# Reading Sequence Changes at a Nanobody Interface

Target, the ABM domain-containing protein from Actinomycetes: MILARFKMKSGCKEEFLRLLQPVLEGVAKDPACACVVVHDNPEDAQEIILYEIWKGTVEEFLRVELAKPYRVEYMARMPELIVEKTVEWLAPLSEWASDLTSSEDITISGRGAGPPAEGERRGQ

Starting nanobody, numbered sequentially along the chain: QVQLQESGGGLVQAGGSLRLSCVASGRTSRADLNVWFRQAPGKERKFVAAIQYGIILYAESVKGRFTISRDNAKNTVHLQMNSLKPEDTAVYYCHSIFVELGEEYWGKGTQVTVSS

Predicted starting complex, target first:
């Protein structure tokens, strides 16, 4: 599991998200990616936080996923847009979630950063 | 340990050419992504060019004038800079990413000065 924090240079947040968009689209089709959530930080408008759940090892991620062609522009240009980044590799101790509501007619809808409606790309 | 060393900077008249090189030492494998950045006095560091597995990107301000290339046999990345302008004056940095190891390295920079 990855927690990545990016501190934006002033005025660079929109361009950072634009560069990130092809990466998000690529990983959404990747069976090794269980979930990626792009966060704003309400306490720091210059910070973007990525929470990522990947199947497999850290070594496999570094070797396989970071070599994907759709990451090239993002990886090459990102240092121009940020002040700093931190990346933490986390091992979950446990995993807890609320149940879905009744299955009879309830769908958890994905709208923007919310739960997905179809194609379970964001995970739950 | 990997060390990156830039070379080929100097003083050149506008319209002239320079060829920068970045040599990686201290390892046998090749960097997967190689990037040139530049930083003018009092300015932010800016992207110039990148090369990865035959994919090449340029900043709009240098397209058609600069060419990035890689000599895999010498573990060296080059930046050929033609039709130089005074606004190209900066310290040029190479940046290498070794994806397999999750490692990134920066060179110390080479000064390019273009006189009008």
């Amino acid at each position: 599991m990855i927690l990545a924090r990016f501190k934006m240079k002033s005025g660079c947040k929109e361009e950072f998200l634009r560069l990130l968009q092809p990466v998000l689209e690529g990983v959404a089709k990747d069976p090794a990616c269980a979930c990626v959530v792009v966060h704003d930080n309400p306490e720091d408008a210059q910070e973007i936080i990525l929470y990522e759940i990947w199947k497999g090892t850290v070594e496999e991620f570094l070797r396989v996923e970071l070599a994907k062609p759709y990451r090239v522009e993002y990886m090459a240009r990102m240092p121009e847009l940020i002040v700093e980044k931190t990346v933490e590799w986390l091992a979950p101790l446990s995993e807890w979630a609320s149940d879905l509501t009744s299955s009879e007619d309830i769908t958890i809808s994905g709208r923007g950063a919310g739960p997905p409606a179809e194609g379970e790309r964001r995970g739950q | 340990q990997v060390q990156l060393q830039e070379s080929g900077g100097g003083l050149v008249q506008a319209g002239g050419s320079l060829r920068l090189s970045c040599v990686a030492s201290g390892r046998t494998s090749r960097a997967d992504l190689n990037v040139w950045f530049r930083q003018a006095p009092g300015k932010e560091r800016k992207f110039v060019a990148a090369i990865q597995y035959g994919i090449i990107l340029y900043a709009e301000s240098v397209k058609g004038r600069f060419t990035i290339s890689r000599d895999n046999a010498k573990n060296t990345v080059h930046l050929q800079m033609n039709s130089l302008k005074p606004e190209d004056t900066a310290v040029y940095y190479c940046h290498s990413i070794f994806v397999e190891l999750g490692e990134e390295y920066w060179g110390k920079g080479t000064q390019v000065t273009v006189s009008s």

Every structure and every shift in binding described here is a computer prediction, and none has been confirmed by measurement.

## Round 1: L57Y + E100W

Introduced into the binder, L57Y + E100W gives a predicted affinity that is compromised relative to the parent sequence, which at this point is the starting nanobody. L57 sits in CDR2 and E100 in CDR3. Both replacements are large and aromatic, but neither the parent nor the variant settles into a placement the model can trust. The contacts therefore can't explain the drop, and the two mutations can't be told apart. The starting nanobody remains the parent.

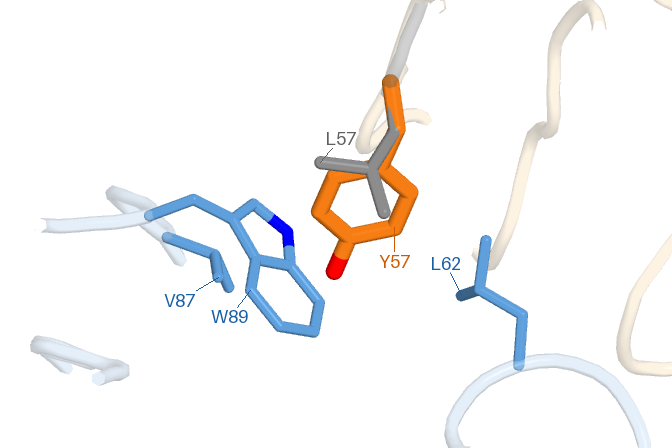
L57Y, with the old binder laid onto the new pose: old side chain gray, new one orange, and target residues L62, V87 and W89 blue. Here and below, any dashes link polar atoms that lie close in one sampled model; the text follows the consensus of the predictions, so the two can differ.

## Round 2: V99T + E100L

Note: V99T + E100L is expected to strengthen the complex with the target, and by a large margin. Both positions are in CDR3. The parent offers no reliable contacts to compare, but the variant does: T99 rests against the target's L66, and L100 lies against the target's R63. On charge alone, glutamate might look like the better partner for an arginine, so the result is a useful surprise. Perhaps an uncharged side chain is easier to bury here. The mutations arrive together, so neither earns the credit alone. This variant becomes the parent sequence.

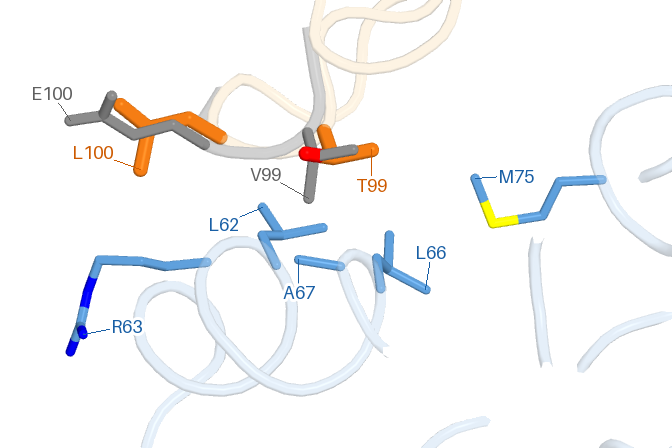
V99T and E100L, old side chains gray and new ones orange, near target residues L62, R63, L66, A67 and M75 in blue.

## Round 3: L57Y

When you put L57Y into the binder, predicted affinity for the target falls sharply. This time the mutation is alone, and the parent has a readable interface. There, L57 in CDR2 nestles against V72 and E73 on a target helix. With Y57, the model no longer finds a dependable placement, so no new contact can be described. A likely cost is tyrosine's polar hydroxyl, introduced where leucine is purely greasy. The parent keeps L57.

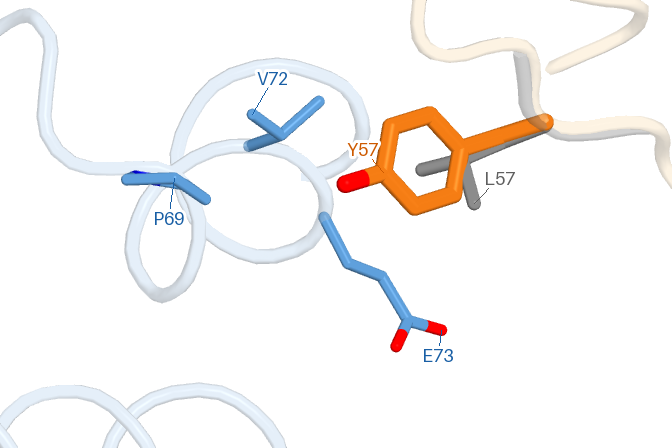
L57Y, with the variant laid onto the earlier design's pose: old side chain gray, new one orange, and target residues P69, V72 and E73 blue.

## Round 4: V35N + L100I

V35N + L100I in the binder: likely a much poorer binder than the parent sequence. In the parent, V35 in CDR1 sits against the target's A76, while L100 in CDR3 covers part of R63. Neither contact can be read in the variant, whose placement is uncertain. Asparagine is polar where valine is greasy, which may be poorly suited to a neighbor like alanine. Isoleucine is a gentler swap, the same size as leucine but differently branched. Still, the pair was tested as a unit, so the blame can't be divided. Both mutations are dropped.

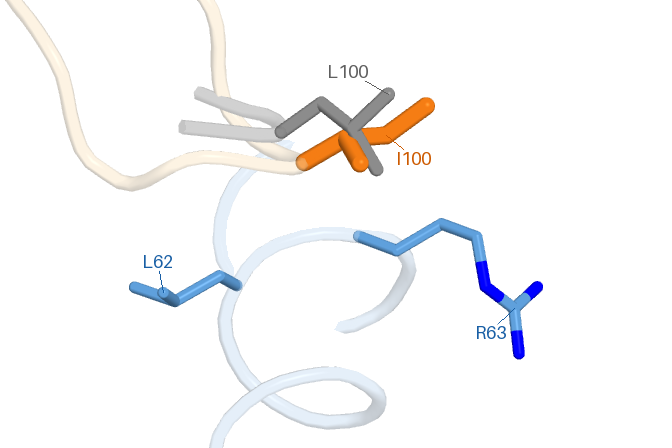
L100I, old side chain gray and new one orange, beside target residues L62 and R63 in blue.

## Round 5: E104I

Here E104I lowers predicted binding, and strongly. E104 lies in CDR3, where the parent uses it to form a salt bridge with K85 on a strand of the target. Isoleucine has no charge to offer, and the variant's pose is too uncertain to show any replacement contact. The simplest inference is that losing a negative charge near a positive lysine hurts. The parent retains E104.

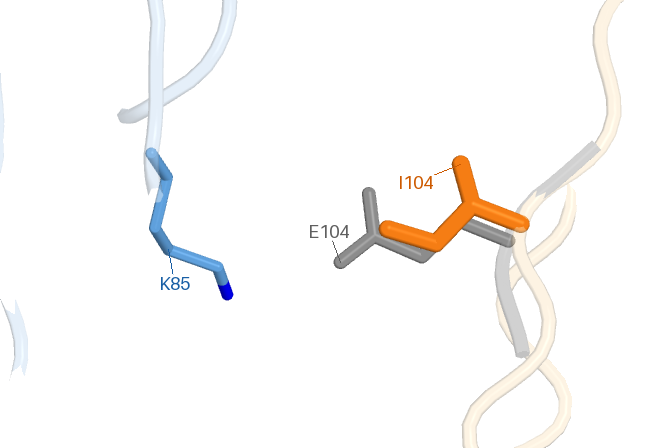
E104I, old side chain gray and new one orange, facing target residue K85 in blue.

## Round 6: H95M

Introduced into the binder, H95M gives a predicted affinity that is badly compromised. H95 stands at the start of CDR3, and in the parent it makes only a light, marginal contact with the target's P79. Methionine is more flexible and lacks histidine's polar ring, and with it the model loses its confident placement. So slight a contact doesn't account for so large a drop, and the cause stays open. H95 remains in the parent.

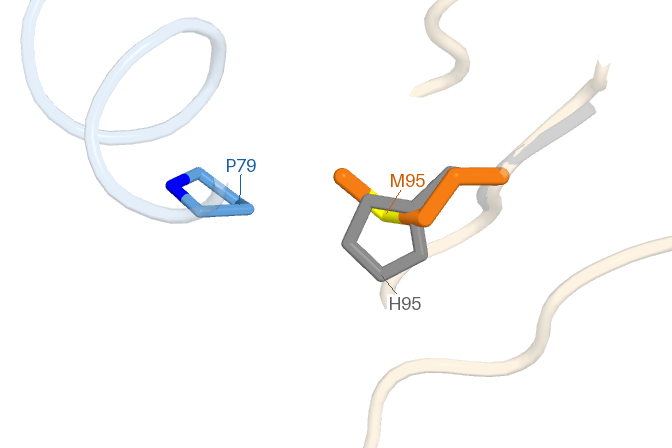
H95M, old side chain gray and new one orange, near target residue P79 in blue.

## Round 7: L57M

Note: L57M is expected to weaken the complex with the target severely. This returns to the CDR2 position where the parent's leucine touches V72 and E73. Methionine is also greasy, so polarity can't be the objection here. Its longer, more flexible chain may simply fill the site less well, though the variant has no reliable pose in which to check. The parent carries on with L57.

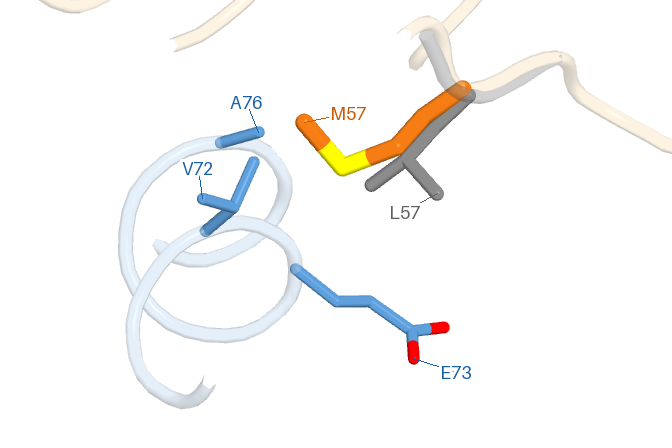
L57M, with the variant laid onto the earlier design's pose: old side chain gray, new one orange, and target residues V72, E73 and A76 blue.

## Round 8: Q52V + T99D

When you put Q52V + T99D into the binder, predicted affinity for the target falls steeply. In the parent, Q52 in CDR2 lies against V72, and T99 in CDR3 lies against L66. Neither contact can be traced in the variant. Aspartate would bring a full negative charge next to a greasy leucine, a plausible source of trouble. Valine is shorter than glutamine and may reach less far, but the pairing hides each mutation's share. Neither is carried forward.

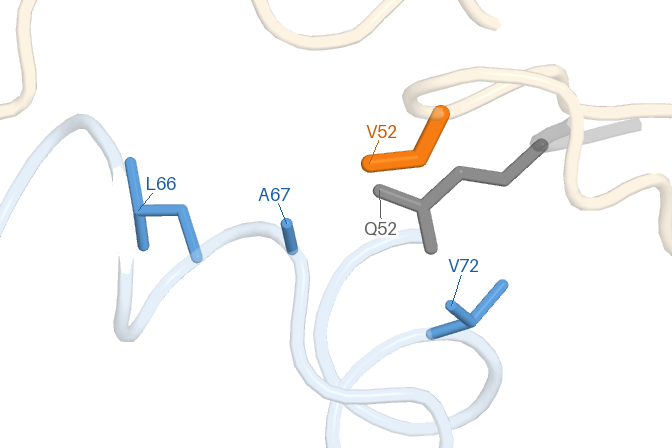
Q52V, old side chain gray and new one orange, near target residues L66, A67 and V72 in blue.

## Round 9: G102F

G102F in the binder: likely a better binder than the parent sequence. Glycine, in CDR3, has no side chain to speak of and only grazes the target's L62. Phenylalanine at the same spot reaches four target residues: L62 and L66 on a helix, and V87 and W89 on strands. All four are greasy, so a large aromatic ring probably gains by burying itself among them. Because this mutation stands alone, the predicted gain belongs to it. F102 joins the parent sequence.

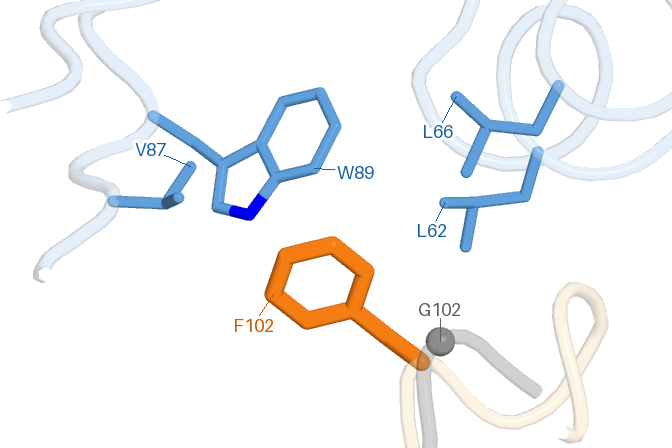
G102F, old residue gray and new side chain orange, among target residues L62, L66, V87 and W89 in blue.

## Round 10: E104D

Here E104D keeps predicted binding about steady. The parent's E104 forms a salt bridge with the target's K85. Aspartate carries the same negative charge on a shorter side chain, and the model shows it making no lasting contact with the target. Even so, the prediction barely moves. One reading is that a negative charge in K85's neighborhood matters more than a fully formed bridge. With no gain to bank, E104 stays in the parent.

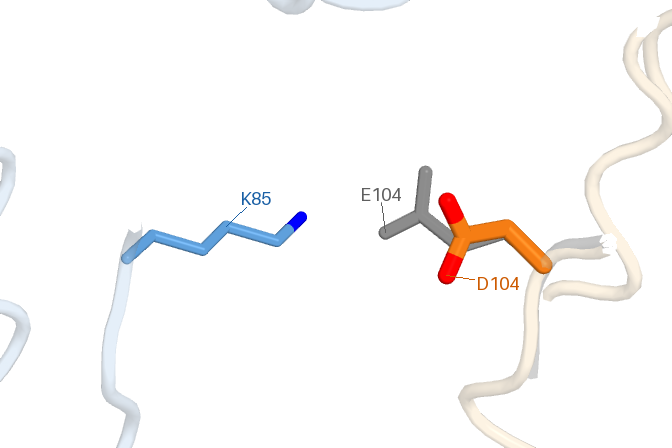
E104D, old side chain gray and new one orange, near target residue K85 in blue.

## Round 11: Q52M + Y53G

Introduced into the binder, Q52M + Y53G gives a predicted affinity that is improved. Both positions are in CDR2. Q52 touches only V72 in the parent, whereas M52 touches A67, V72 and M75. Y53 has no steady contact with the target, and neither does G53. Elsewhere, the binder's framework residue F47 gains a contact with A76. Methionine's greasy side chain seems a better match than polar glutamine for these neighbors, but the test doesn't separate it from Y53G. Both mutations enter the parent sequence.

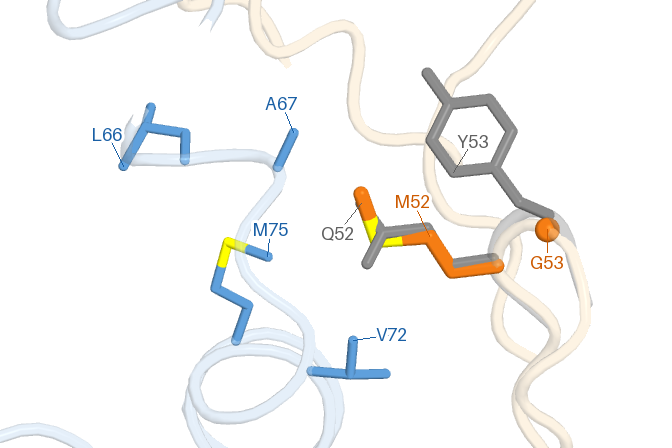
Q52M and Y53G, old side chains gray and new ones orange, near target residues L66, A67, V72 and M75 in blue.

## Round 12: I55T

Note: I55T is expected to leave the complex with the target essentially unchanged. I55, in CDR2, touches P69 and V72 in the parent. T55 keeps V72 but gives up P69. Other binder residues shift too: F47 trades A76 for E80, and F102 loses L66. Threonine is smaller and more polar, which fits the lost contact, yet the prediction suggests this edge of the interface can absorb the change. The parent keeps I55.

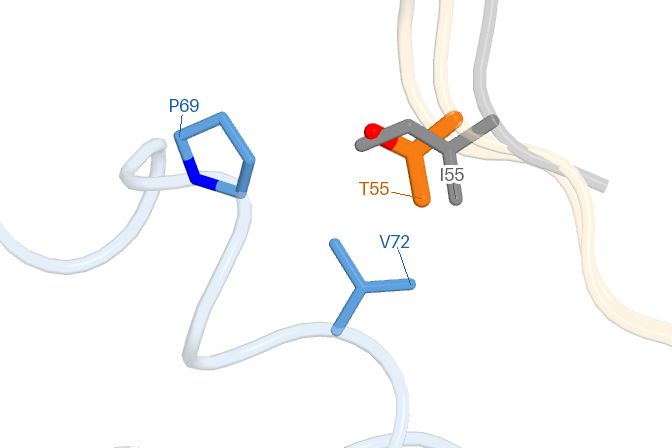
I55T, old side chain gray and new one orange, beside target residues P69 and V72 in blue.

## Round 13: L57F + L100Q

When you put L57F + L100Q into the binder, predicted affinity for the target holds at about the parent's level. F57 retains both of leucine's contacts, V72 and E73, and Q100 still lies against R63. The one recorded loss is M52's contact with M75. Phenylalanine is bulky but free of polar groups, so it may suit this greasy site. A pair could still hide a small gain offset by a small loss. The parent sequence stands.

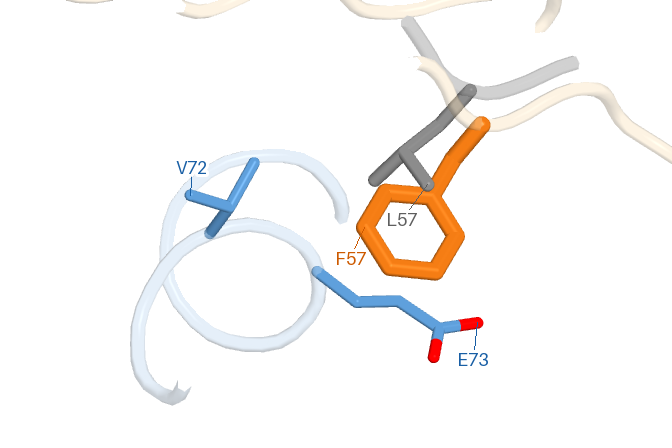
L57F, old side chain gray and new one orange, against target residues V72 and E73 in blue.

## Round 14: V35L + F102S

V35L + F102S in the binder: likely a far poorer binder than the parent sequence. The parent's V35 sits against A76, and its F102 covers L62, L66, V87 and W89. The variant has no trustworthy placement, so none of these contacts can be confirmed in it. Serine is small and polar and can't replace the greasy surface of an aromatic ring, which probably contributes. Leucine's extra bulk at position 35 may matter too, and the pair leaves that unresolved. V35 and F102 both stay.

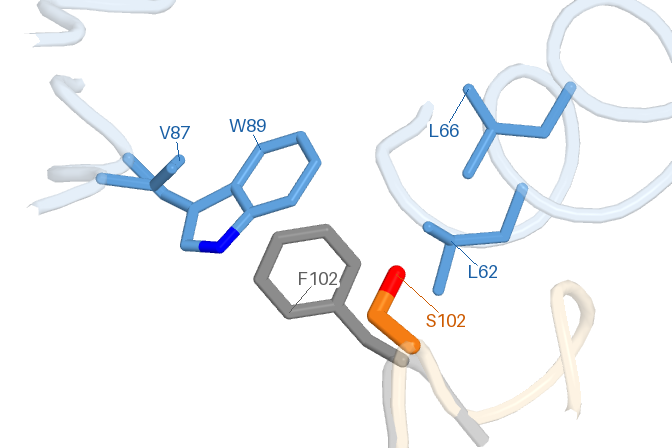
F102S, with the variant laid onto the earlier design's pose: old side chain gray, new one orange, and target residues L62, L66, V87 and W89 blue.

## Round 15: I97F

Here I97F raises predicted binding. I97, in CDR3, makes only a glancing contact with the target's M75. F97 makes fuller contact with M75 and adds L66, both on target helices. The larger aromatic side chain likely buries more greasy surface. This is a single mutation, so the predicted improvement is its own. F97 becomes part of the parent sequence.

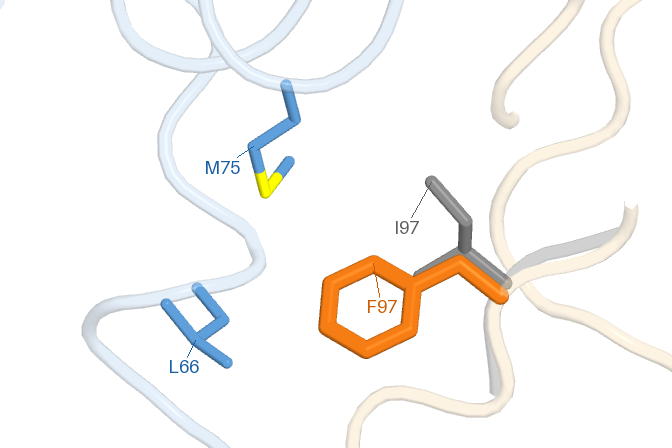
I97F, old side chain gray and new one orange, near target residues L66 and M75 in blue.

## Round 16: I56L + T99L

Introduced into the binder, I56L + T99L gives a predicted affinity that is conserved, roughly equal to the parent's. Position 56, in CDR2, has no steady target contact before or after. In CDR3, T99 touches L66, and L99 touches both L66 and A67. Around them, M52 swaps M75 for A67, L100 gains L62, and F97 loses both L66 and M75. The greasier leucine may gain locally while its neighbors give ground. The parent is left as it was.

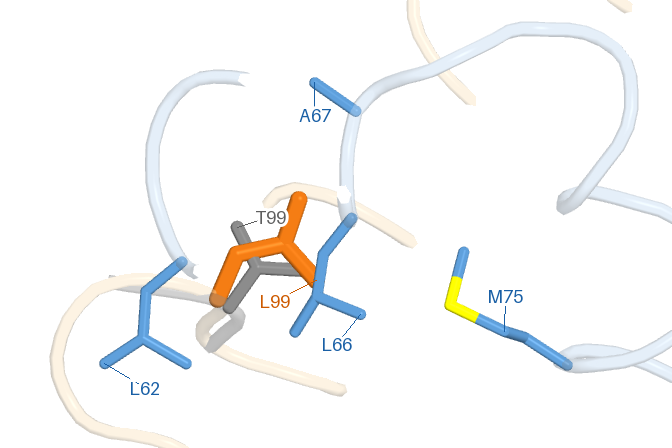
T99L, old side chain gray and new one orange, near target residues L62, L66, A67 and M75 in blue.

## The best design

The best design overall is the parent sequence as it stood after I97F. It carries Q52M, Y53G, I97F, V99T, E100L and G102F, and is predicted to bind far better than the starting nanobody, with a confidently modelled interface.

Best design: QVQLQESGGGLVQAGGSLRLSCVASGRTSRADLNVWFRQAPGKERKFVAAIMGGIILYAESVKGRFTISRDNAKNTVHLQMNSLKPEDTAVYYCHSFFTLLFEEYWGKGTQVTVSS

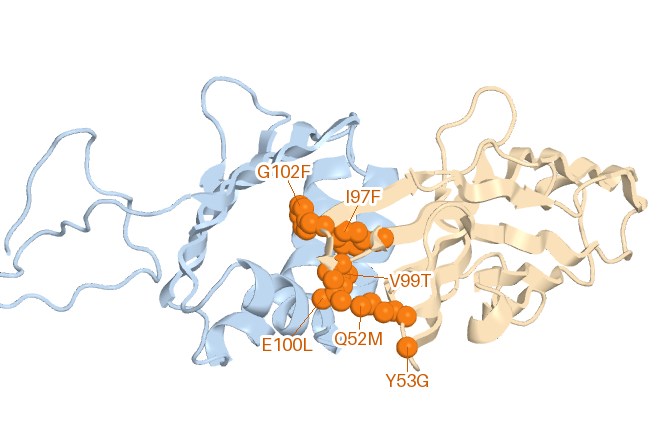
The whole complex, target pale blue and binder pale orange, with the side chains that differ from the start shown as orange spheres.

## What this target wants from a binder

The predictions favor a greasy CDR3 laid against the target's helices and neighboring strands. Position 102 is the clearest case: phenylalanine there meets L62, L66, V87 and W89. Position 97 also favors phenylalanine, against L66 and M75. Each of these gains comes from a mutation tested alone.

CDR2 supplies the next patch. Position 57 favors leucine against V72 and E73. Phenylalanine appears tolerated, though it was tested beside L100Q, while tyrosine and methionine, each tested alone, are predicted to be much worse. Methionine suits position 52, with the caveat that it arrived with Y53G. Position 55 accepts isoleucine or threonine about equally.

Near K85, the predictions favor a negative charge at position 104: aspartate does about as well as glutamate, and isoleucine does far worse. Position 100 seems to want an uncharged side chain beside R63, leucine or perhaps glutamine. Position 99 is comfortable with threonine and possibly leucine, while aspartate appears only in a much weaker pair.

Valine at 35, against A76, is best left alone, since both pairs that replace it drop sharply. Histidine at 95 also looks worth keeping, for reasons the contacts don't reveal. The framework contributes as well: F37 meets P79 and E80, W106 meets P79, E44 forms a salt bridge with K9, and F47 covers A76 and R77 while its backbone hydrogen-bonds to E80. No round changes these four, so their importance is inferred from the model alone.

What to avoid, on this evidence, is trading a greasy contact for a small or polar side chain at the center of the interface, or removing the negative charge near K85. A greasy replacement is not automatically safe either, as L57M shows: shape seems to matter along with chemistry.